Scientist: How does a small protein grip a surface that mixes greasy side chains with charged ones, where burying a charge without a partner costs energy? That is the problem posed by this NUDIX domain-containing protein from Actinomycetota.

The target is: MAELAPRARVVIVERDRVALIRRVRDGHTYYLFPGGGVEAGETPEAAARREALEELGVEVELGPIVHEESFGGTHFLYYDAWIVGGAFGTGSWPDHAVLSARERERSGTHEPVWVPLADLRGRDVRPPALAALLSPR

The starting minibinder is: HQLSIYEQPMQVLKLSDKEFIEYVKDYAGKGFTDKDAQEVLERVKVLKSIKDKDKRKAVNEKFLDDKSLSPRDKSLINRFFLALQQ

A model of the two together, with the target as the first chain:
């Protein structure tokens, strides 16, 4: 019996900052690591690279899994990653290029951002265990 | 279970030169050469020798601006730098 498809996400740290997706939905701001669901016929590694390009506009090389957990019946894999091409913030998130600003407000936002590691404790970053690993003492 | 620079950074920083080379080659995966690992080791040793956090940061920034280093080399150097700053 096949297990539920995991979600594949990337940890991209440059200098003192980490790449996250800022979501603003129903008046609440929270931050996710870039990534998403593994599609049929796709490896988790391929999904991580595809999502980095779609959400961030960057090409990445992957390192090892540096964190994993299960939440809500879904398994999440977090890969260390390095930008090797593209331009951060130029992603083609499927709804971004087509939807109006009003339509994006109704469905929520998905904004790629660099967040200082020192700021992670003060923000709703998910998952909190991984944010803690990245936070300075 | 492999040591993680995010979970156990000080243990990784205490590795011998030979063990460090093997660690980063395994960590970085395909296409990461012995030359790359040596470049990372050399710079990490410099950063370890600097006790002043501000001076260490300035030196790390010079490494990150060095166009002769690959993005992967720079990323690894920076991860060890961040561990040393703790």
């Amino acid at each position: 019996m096949a297990e539920l498809a995991p979600r594949a996400r990337v940890v991209i740290v440059e200098r003192d900052r980490v790449a996250l997706i800022r979501r603003v939905r129903d008046g609440h701001t929270y931050y996710l690591f870039p990534g998403g669901g593994v599609e049929a016929g796709e490896t988790p590694e391929a999904a991580a690279r595809r999502e980095a390009l779609e959400e961030l506009g960057v090409e990445v090389e992957l390192g090892p899994i540096v964190h994993e957990e299960s939440f809500g019946g879904t398994h999440f894999l977090y890969y260390d990653a390095w930008i090797v091409g593209g331009a951060f913030g130029t992603g083609s998130w499927p709804d971004h290029a087509v939807l109006s600003a009003r339509e994006r407000e109704r469905s929520g936002t998905h904004e790629p951002v660099w967040v200082p590691l020192a700021d992670l404790r003060g923000r709703d970053v998910r998952p909190p265990a991984l944010a803690a690993l990245l936070s300075p003492r | 279970h492999q040591l993680s620079i995010y979970e156990q950074p000080m243990q990784v920083l205490k590795l011998s030169d030979k063990e460090f080379i093997e660690y980063v080659k395994d960590y970085a995966g395909k296409g990461f050469t012995d030359k790359d690992a040596q470049e990372v080791l050399e710079r990490v040793k410099v950063l370890k020798s600097i006790k002043d956090k501000d001076k260490r940061k300035a030196v790390n920034e010079k490494f990150l601006d060095d166009k002769s280093l690959s993005p992967r080399d720079k990323s690894l150097i920076n991860r060890f730098f961040l561990a040393l700053q703790q």

Colleague: All structures and binding effects here come from computation, not measurement. Initially, binder Tyr6, Tyr27 and Arg79 meet Asp80 on a target strand. Binder Arg72 and Ser75 lie against target Trp82, while binder Leu64, Asp65 and Asn78 surround target Arg15.

Scientist: The first step is Ile21Met, in binder helix 2, where isoleucine makes no lasting target contact. What happens?

Colleague: The modelled interface improves, making this the current lead. Methionine makes no lasting contact either, so the effect is presumably indirect. Binder Gln2, Ser4 and Ile5, in the N-terminal loop, now engage target Leu133, while binder Tyr6 leaves target Val66 and Asp80.

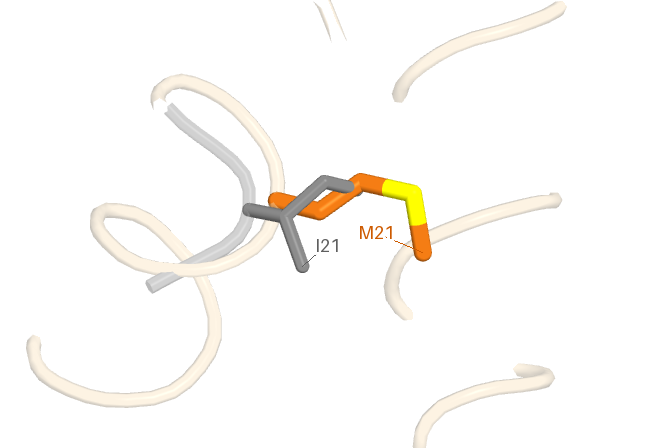
Ile21Met, with the old side chain gray and the new orange; target residues, blue in close-ups, are too distant to appear. Each close-up shows one of several predicted models, with close polar atoms joined by dashes; only those that persist from model to model count as bonds in the text.

Scientist: Binder Ile5 now touches target Leu134 and forms a backbone hydrogen bond with Leu133. What about Ile5Lys?

Colleague: The modelled interface deteriorates sharply. Lysine lies against target Pro64 and Val66 instead, and neighboring loop contacts disappear. A charge probably suits this greasy patch poorly.

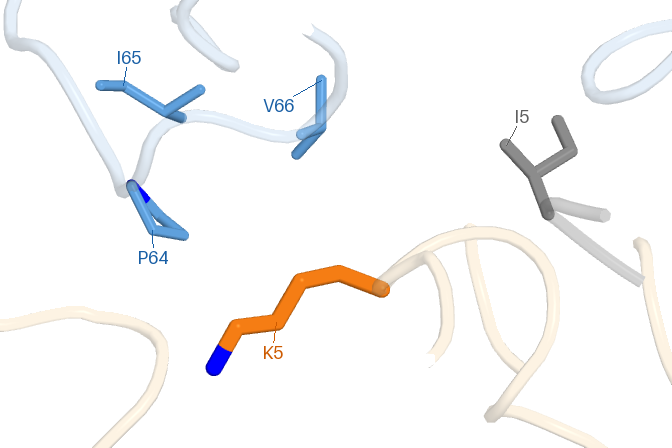
Ile5Lys near target Pro64 and Val66, with the old binder overlaid on the new pose.

Scientist: And Ala28Arg + Ser75Gly? Binder Ala28 grazes target Leu62 and Trp82; Ser75, in binder helix 5, hydrogen-bonds to that tryptophan.

Colleague: Together they make the modelled interface deteriorate. Arginine forms a salt bridge with target Glu61 and touches Trp82, which glycine hardly reaches. Glycine may also loosen the helix, though either substitution could be responsible.

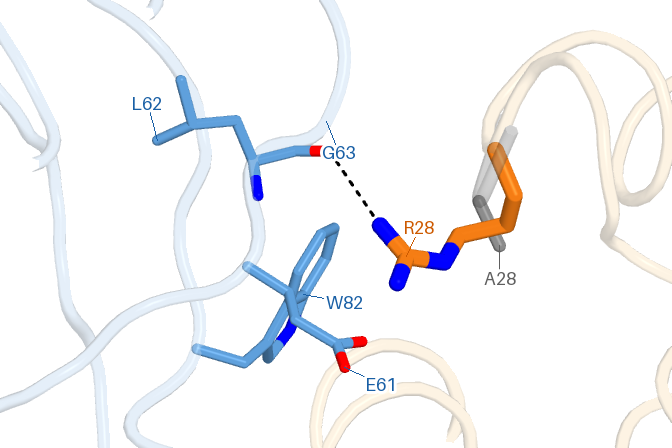
Ala28Arg beside target Glu61 and Trp82.

Scientist: In binder helix 5, Asn78 hydrogen-bonds to target Arg15's backbone, and binder Leu82 skims the target around Val13 and Leu117. What does Asn78Lys + Leu82Tyr do?

Colleague: The modelled interface deteriorates greatly, and the binder sits differently. Lysine pairs with target Glu61, while tyrosine meets target Trp82 and Val84. The larger side chains may not fit the previous arrangement.

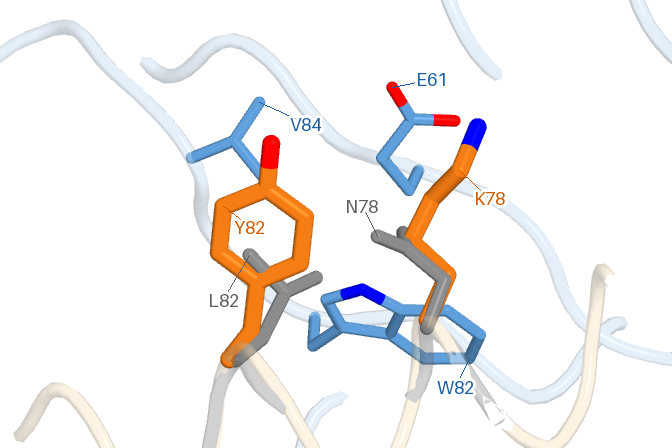
Asn78Lys + Leu82Tyr near target Glu61, Trp82 and Val84, with the old binder overlaid on the new pose.

Scientist: How about Leu3Thr + Leu82Met? Both leucines make only glancing contacts, binder Leu3 with target Leu133.

Colleague: There is a large deterioration in the modelled interface. Methionine settles against target Leu117, but threonine has no stable partner and the N-terminal loop's contacts shift. Neither substitution can be blamed alone.

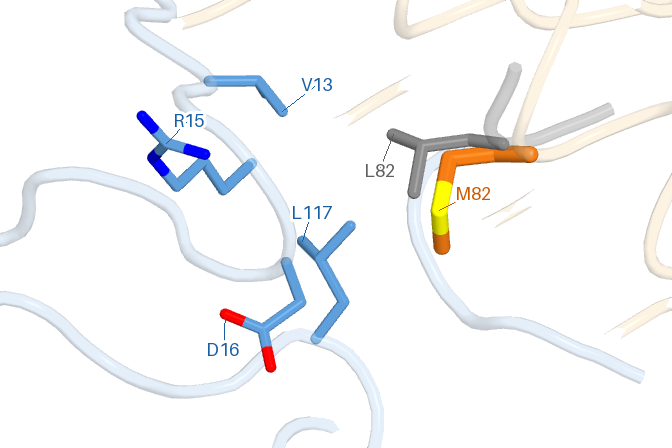
Leu82Met among target Val13, Arg15, Asp16 and Leu117.

Scientist: Next is Ala28Phe + Glu61Asn. The alanine brushes target Trp82, and the binder's own Glu61, in helix 4, brushes target Arg15.

Colleague: The modelled interface deteriorates, although phenylalanine rests on target Trp82 and asparagine hydrogen-bonds to Arg15. Removing a negative charge near that arginine may contribute.

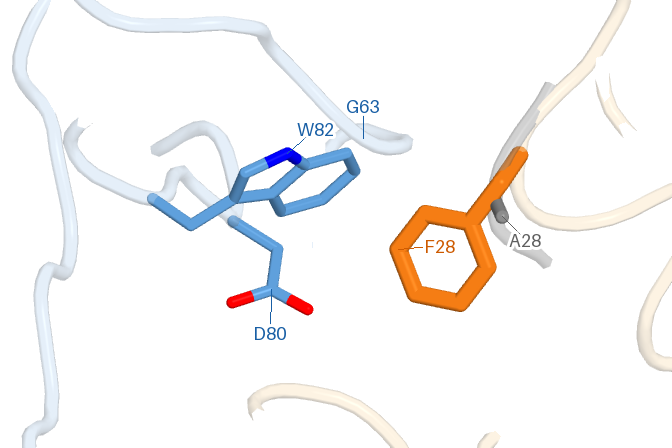
Ala28Phe near target Gly63, Asp80 and Trp82.

Scientist: What of Pro71Trp + Asn78Glu? In helix 5, the proline touches target Val84 and the asparagine holds target Arg15's backbone.

Colleague: Here the modelled interface deteriorates severely. The binder adopts another pose, with tryptophan against target Val11, Val13, Val66, Asp80 and Leu134, and glutamate without a lasting partner. The big ring may compete with the original binding arrangement.

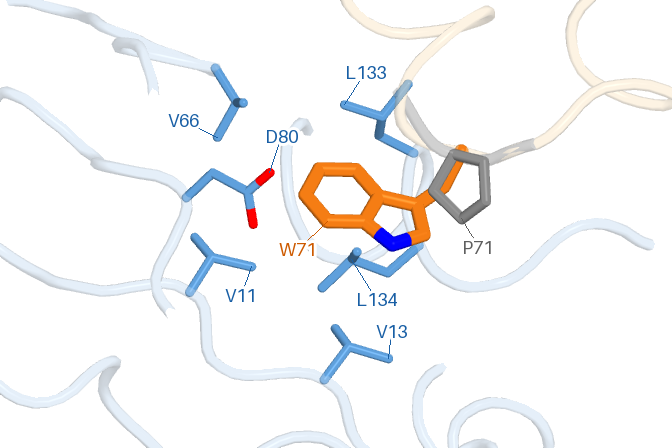
Pro71Trp near target Val11, Val66, Asp80 and Leu134, with the old binder overlaid on the new pose.

Scientist: Suppose binder Glu61, which just reaches target Arg15, changes alone: Glu61Gln?

Colleague: The modelled interface deteriorates markedly, despite a new hydrogen bond to that arginine. Glutamine is similar in size but neutral, which suggests that the negative charge matters even without close contact.

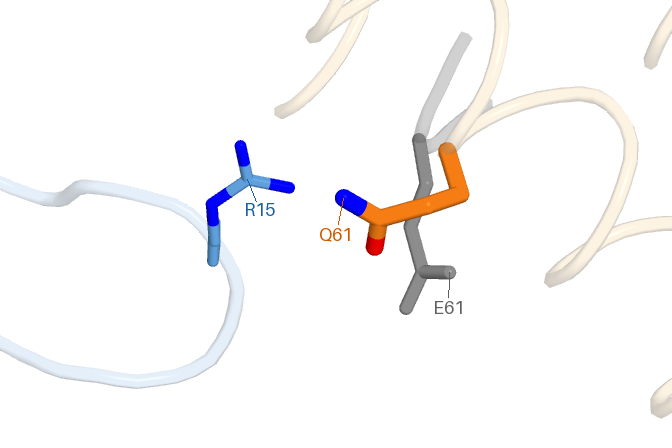
Glu61Gln beside target Arg15.

Scientist: Binder Tyr6 lies along target Leu134, Ser135 and Pro136, hydrogen-bonding to the leucine's backbone. How does Tyr6Asn fare?

Colleague: It brings a steep deterioration of the modelled interface. Asparagine touches target Leu133, while the preceding binder residues lose contacts there. A small amide probably cannot replace the ring's broad surface.

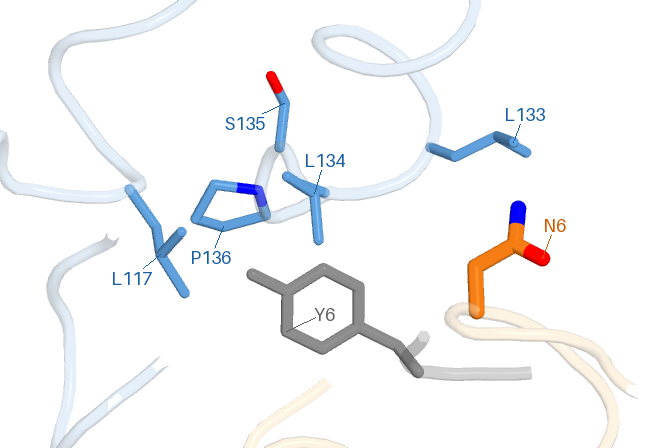
Tyr6Asn near target Leu133, Leu134, Ser135 and Pro136.

Scientist: And Gln2Asn, in the same loop? The glutamine hydrogen-bonds to target His67 and touches Leu133.

Colleague: The modelled interface is essentially unchanged, so the current lead still carries only Ile21Met. Asparagine keeps the leucine contact without the hydrogen bond, which therefore seems dispensable.

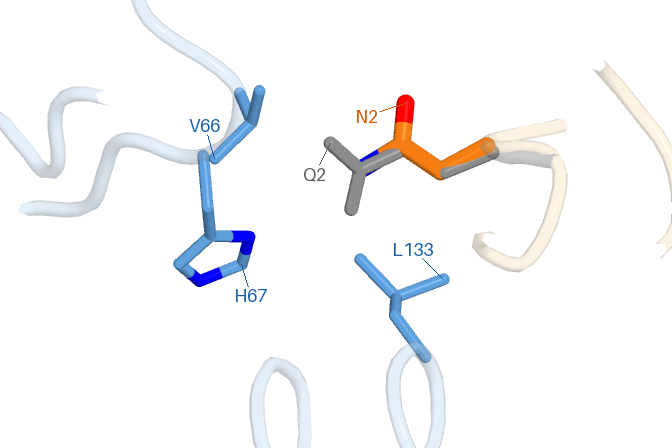
Gln2Asn near target Val66, His67 and Leu133.

Scientist: Consider Arg72His + Leu82Ile, in helix 5. The arginine pairs with target Glu61 and leans on Trp82; the leucine grazes target Leu117.

Colleague: With these, the modelled interface deteriorates substantially. Histidine keeps the tryptophan contact but loses the salt bridge, and isoleucine's contacts stay faint. The lost charge or isoleucine's weaker preference for helices could be responsible.

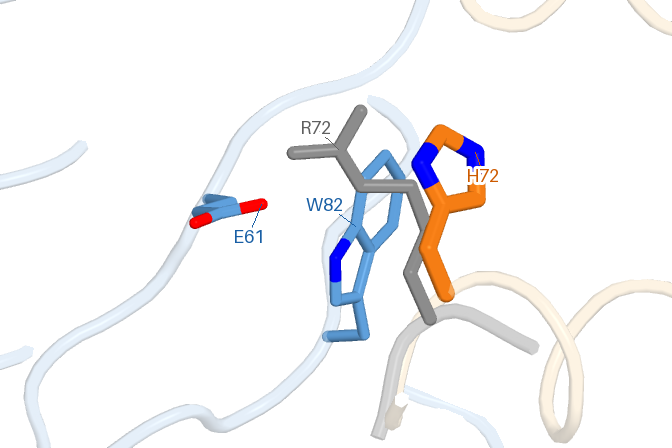
Arg72His beside target Glu61 and Trp82.

Scientist: The binder's terminal Gln86 touches target Pro136 and hydrogen-bonds to Arg137's backbone. What follows from Gln86Met?

Colleague: The modelled interface deteriorates strongly. Methionine only skims target Leu133, Ser135 and Arg137, perhaps because it lacks an amide to engage the backbone.

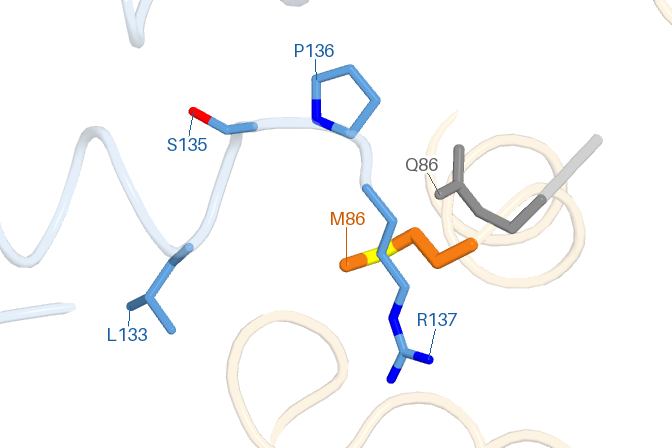
Gln86Met near target Leu133, Ser135, Pro136 and Arg137.

Scientist: What about Met10Lys + Ser75Phe? The methionine, in helix 1, has no lasting target contact; the serine hydrogen-bonds to target Trp82.

Colleague: The modelled interface improves, and both substitutions join the current lead. Lysine finds no stable partner, while phenylalanine lies against target Asp80 and Trp82. That broader packing is the likelier cause, though it is not isolated. Binder Tyr6 returns to target Val66 and Asp80 as binder Gln2, Ser4 and Ile5 lose contacts with target Leu133. Several unfavorable steps share this shift, so it cannot explain the outcomes by itself.

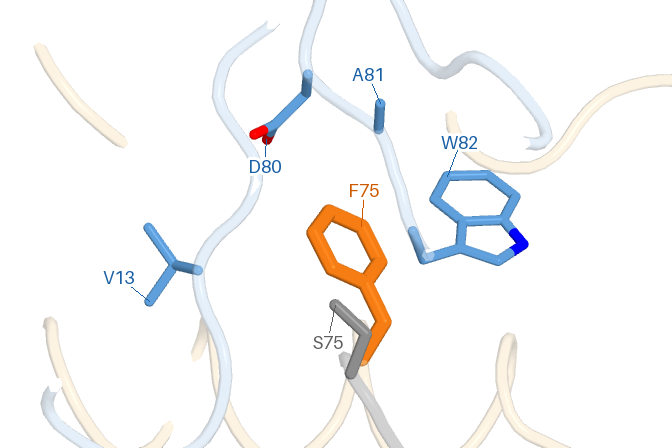
Ser75Phe near target Val13, Asp80 and Trp82.

Scientist: Then comes Lys57Tyr + Phe75Ser. The lysine, in helix 4, lacks a regular target partner, and the phenylalanine covers target Asp80 and Trp82.

Colleague: The modelled interface deteriorates sharply. Tyrosine makes no lasting contact, serine regains its hydrogen bond, and binder Leu82 loses its packing against target Leu117. This again suggests that the ring at binder position 75 is valuable, although two residues change.

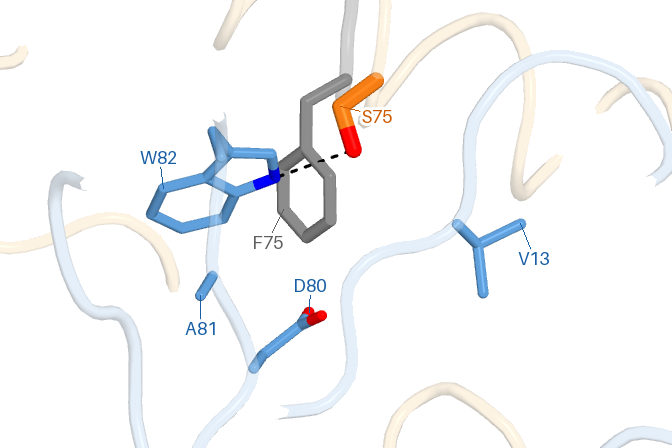
Phe75Ser near target Val13, Asp80 and Trp82.

Scientist: And Tyr27His + Gln86Pro? The helix 2 tyrosine touches target Pro64 and hydrogen-bonds to Asp80; the glutamine now rests against target Arg137.

Colleague: A large deterioration of the modelled interface follows. Histidine scarcely reaches target Pro64 and misses Asp80, while proline has no lasting contact. Either loss could matter.

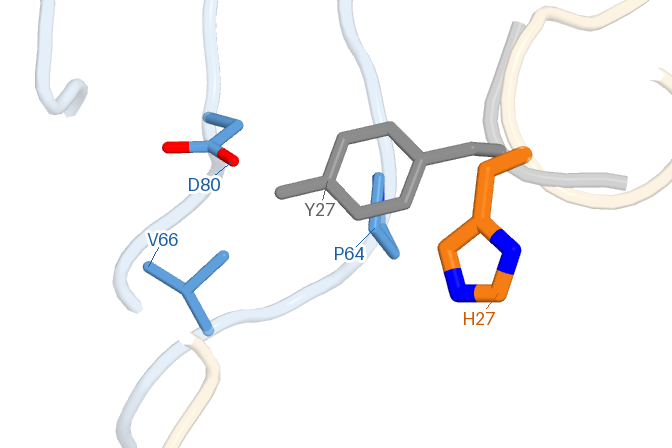
Tyr27His near target Pro64, Val66 and Asp80.

Scientist: Binder Glu7, in the N-terminal loop, lies against target Leu133. What does Glu7Leu give?

Colleague: The modelled interface deteriorates greatly. The new leucine makes no stable contact, and binder Tyr27 loses its packing against target Asp80. A greasy residue may reposition the loop, but the contacts leave the cause unclear.

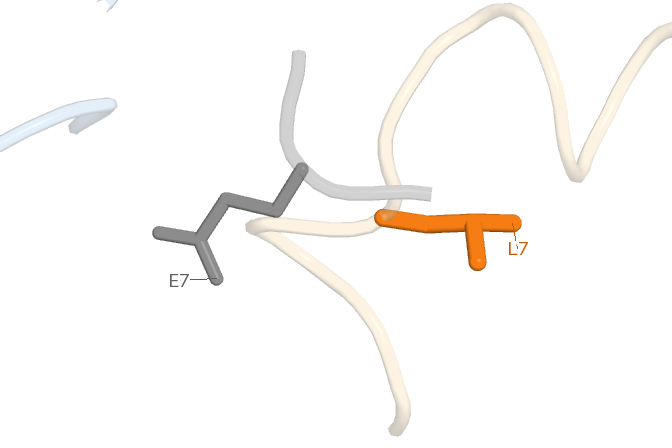
Glu7Leu, with the old binder overlaid on the new pose and no target residue close enough to draw.

Scientist: What if that glutamate beside target Leu133 reverses its charge, as Glu7Arg?

Colleague: The modelled interface deteriorates, though less than with leucine. Arginine keeps the Leu133 contact and hydrogen-bonds to target Val66's backbone. The position seems to prefer a long polar side chain, with glutamate ahead.

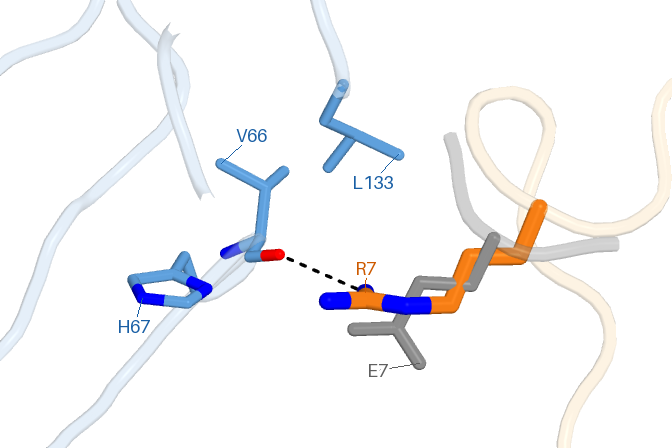
Glu7Arg near target Val66, His67 and Leu133.

Scientist: Which design comes out best overall?

Colleague: The one carrying Met10Lys + Ile21Met + Ser75Phe. Its modelled interface is confidently predicted and improves greatly on the start.

Its sequence is: HQLSIYEQPKQVLKLSDKEFMEYVKDYAGKGFTDKDAQEVLERVKVLKSIKDKDKRKAVNEKFLDDKSLSPRDKFLINRFFLALQQ

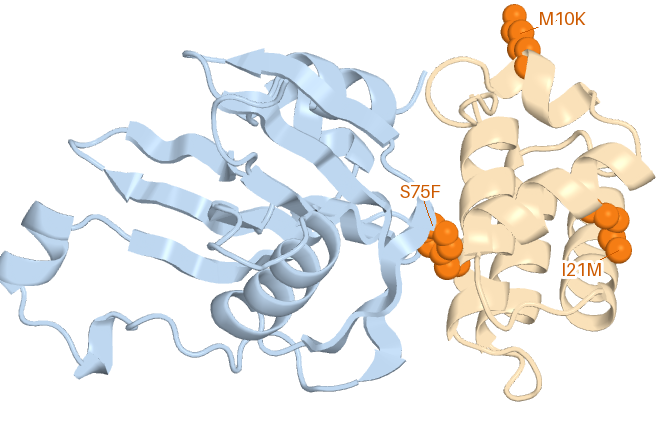
The final complex, with the target pale blue, the binder pale orange and the Met10Lys + Ile21Met + Ser75Phe side chains as orange spheres.

Scientist: So what does this target want from a binder?

Colleague: The predictions favor aromatic rings over the target's strands, with hydrogen bonds to satisfy its Asp80. Binder Tyr6 and Tyr27 supply those bonds while covering target Val66 and Pro64 respectively, and binder Phe75 lies on target Trp82 alongside binder Arg72. Around target Arg15, the favored design keeps binder Leu64 for packing, Asn78 for a backbone hydrogen bond, and Asp65 and Glu61 for negative charge. At the edges it retains the binder's polar Glu7 and Gln86 and nonpolar Leu82, while its Met21 appears to help indirectly.

The predictions disfavor shrinking binder Tyr6, neutralizing binder Glu61, placing lysine at binder position 5, or making positions 7 and 86 greasy. Paired substitutions also caution, less directly, against a small residue at binder position 75, a charge at 78, or replacing Tyr27. An extra hydrogen bond or salt bridge does not by itself ensure stronger predicted binding.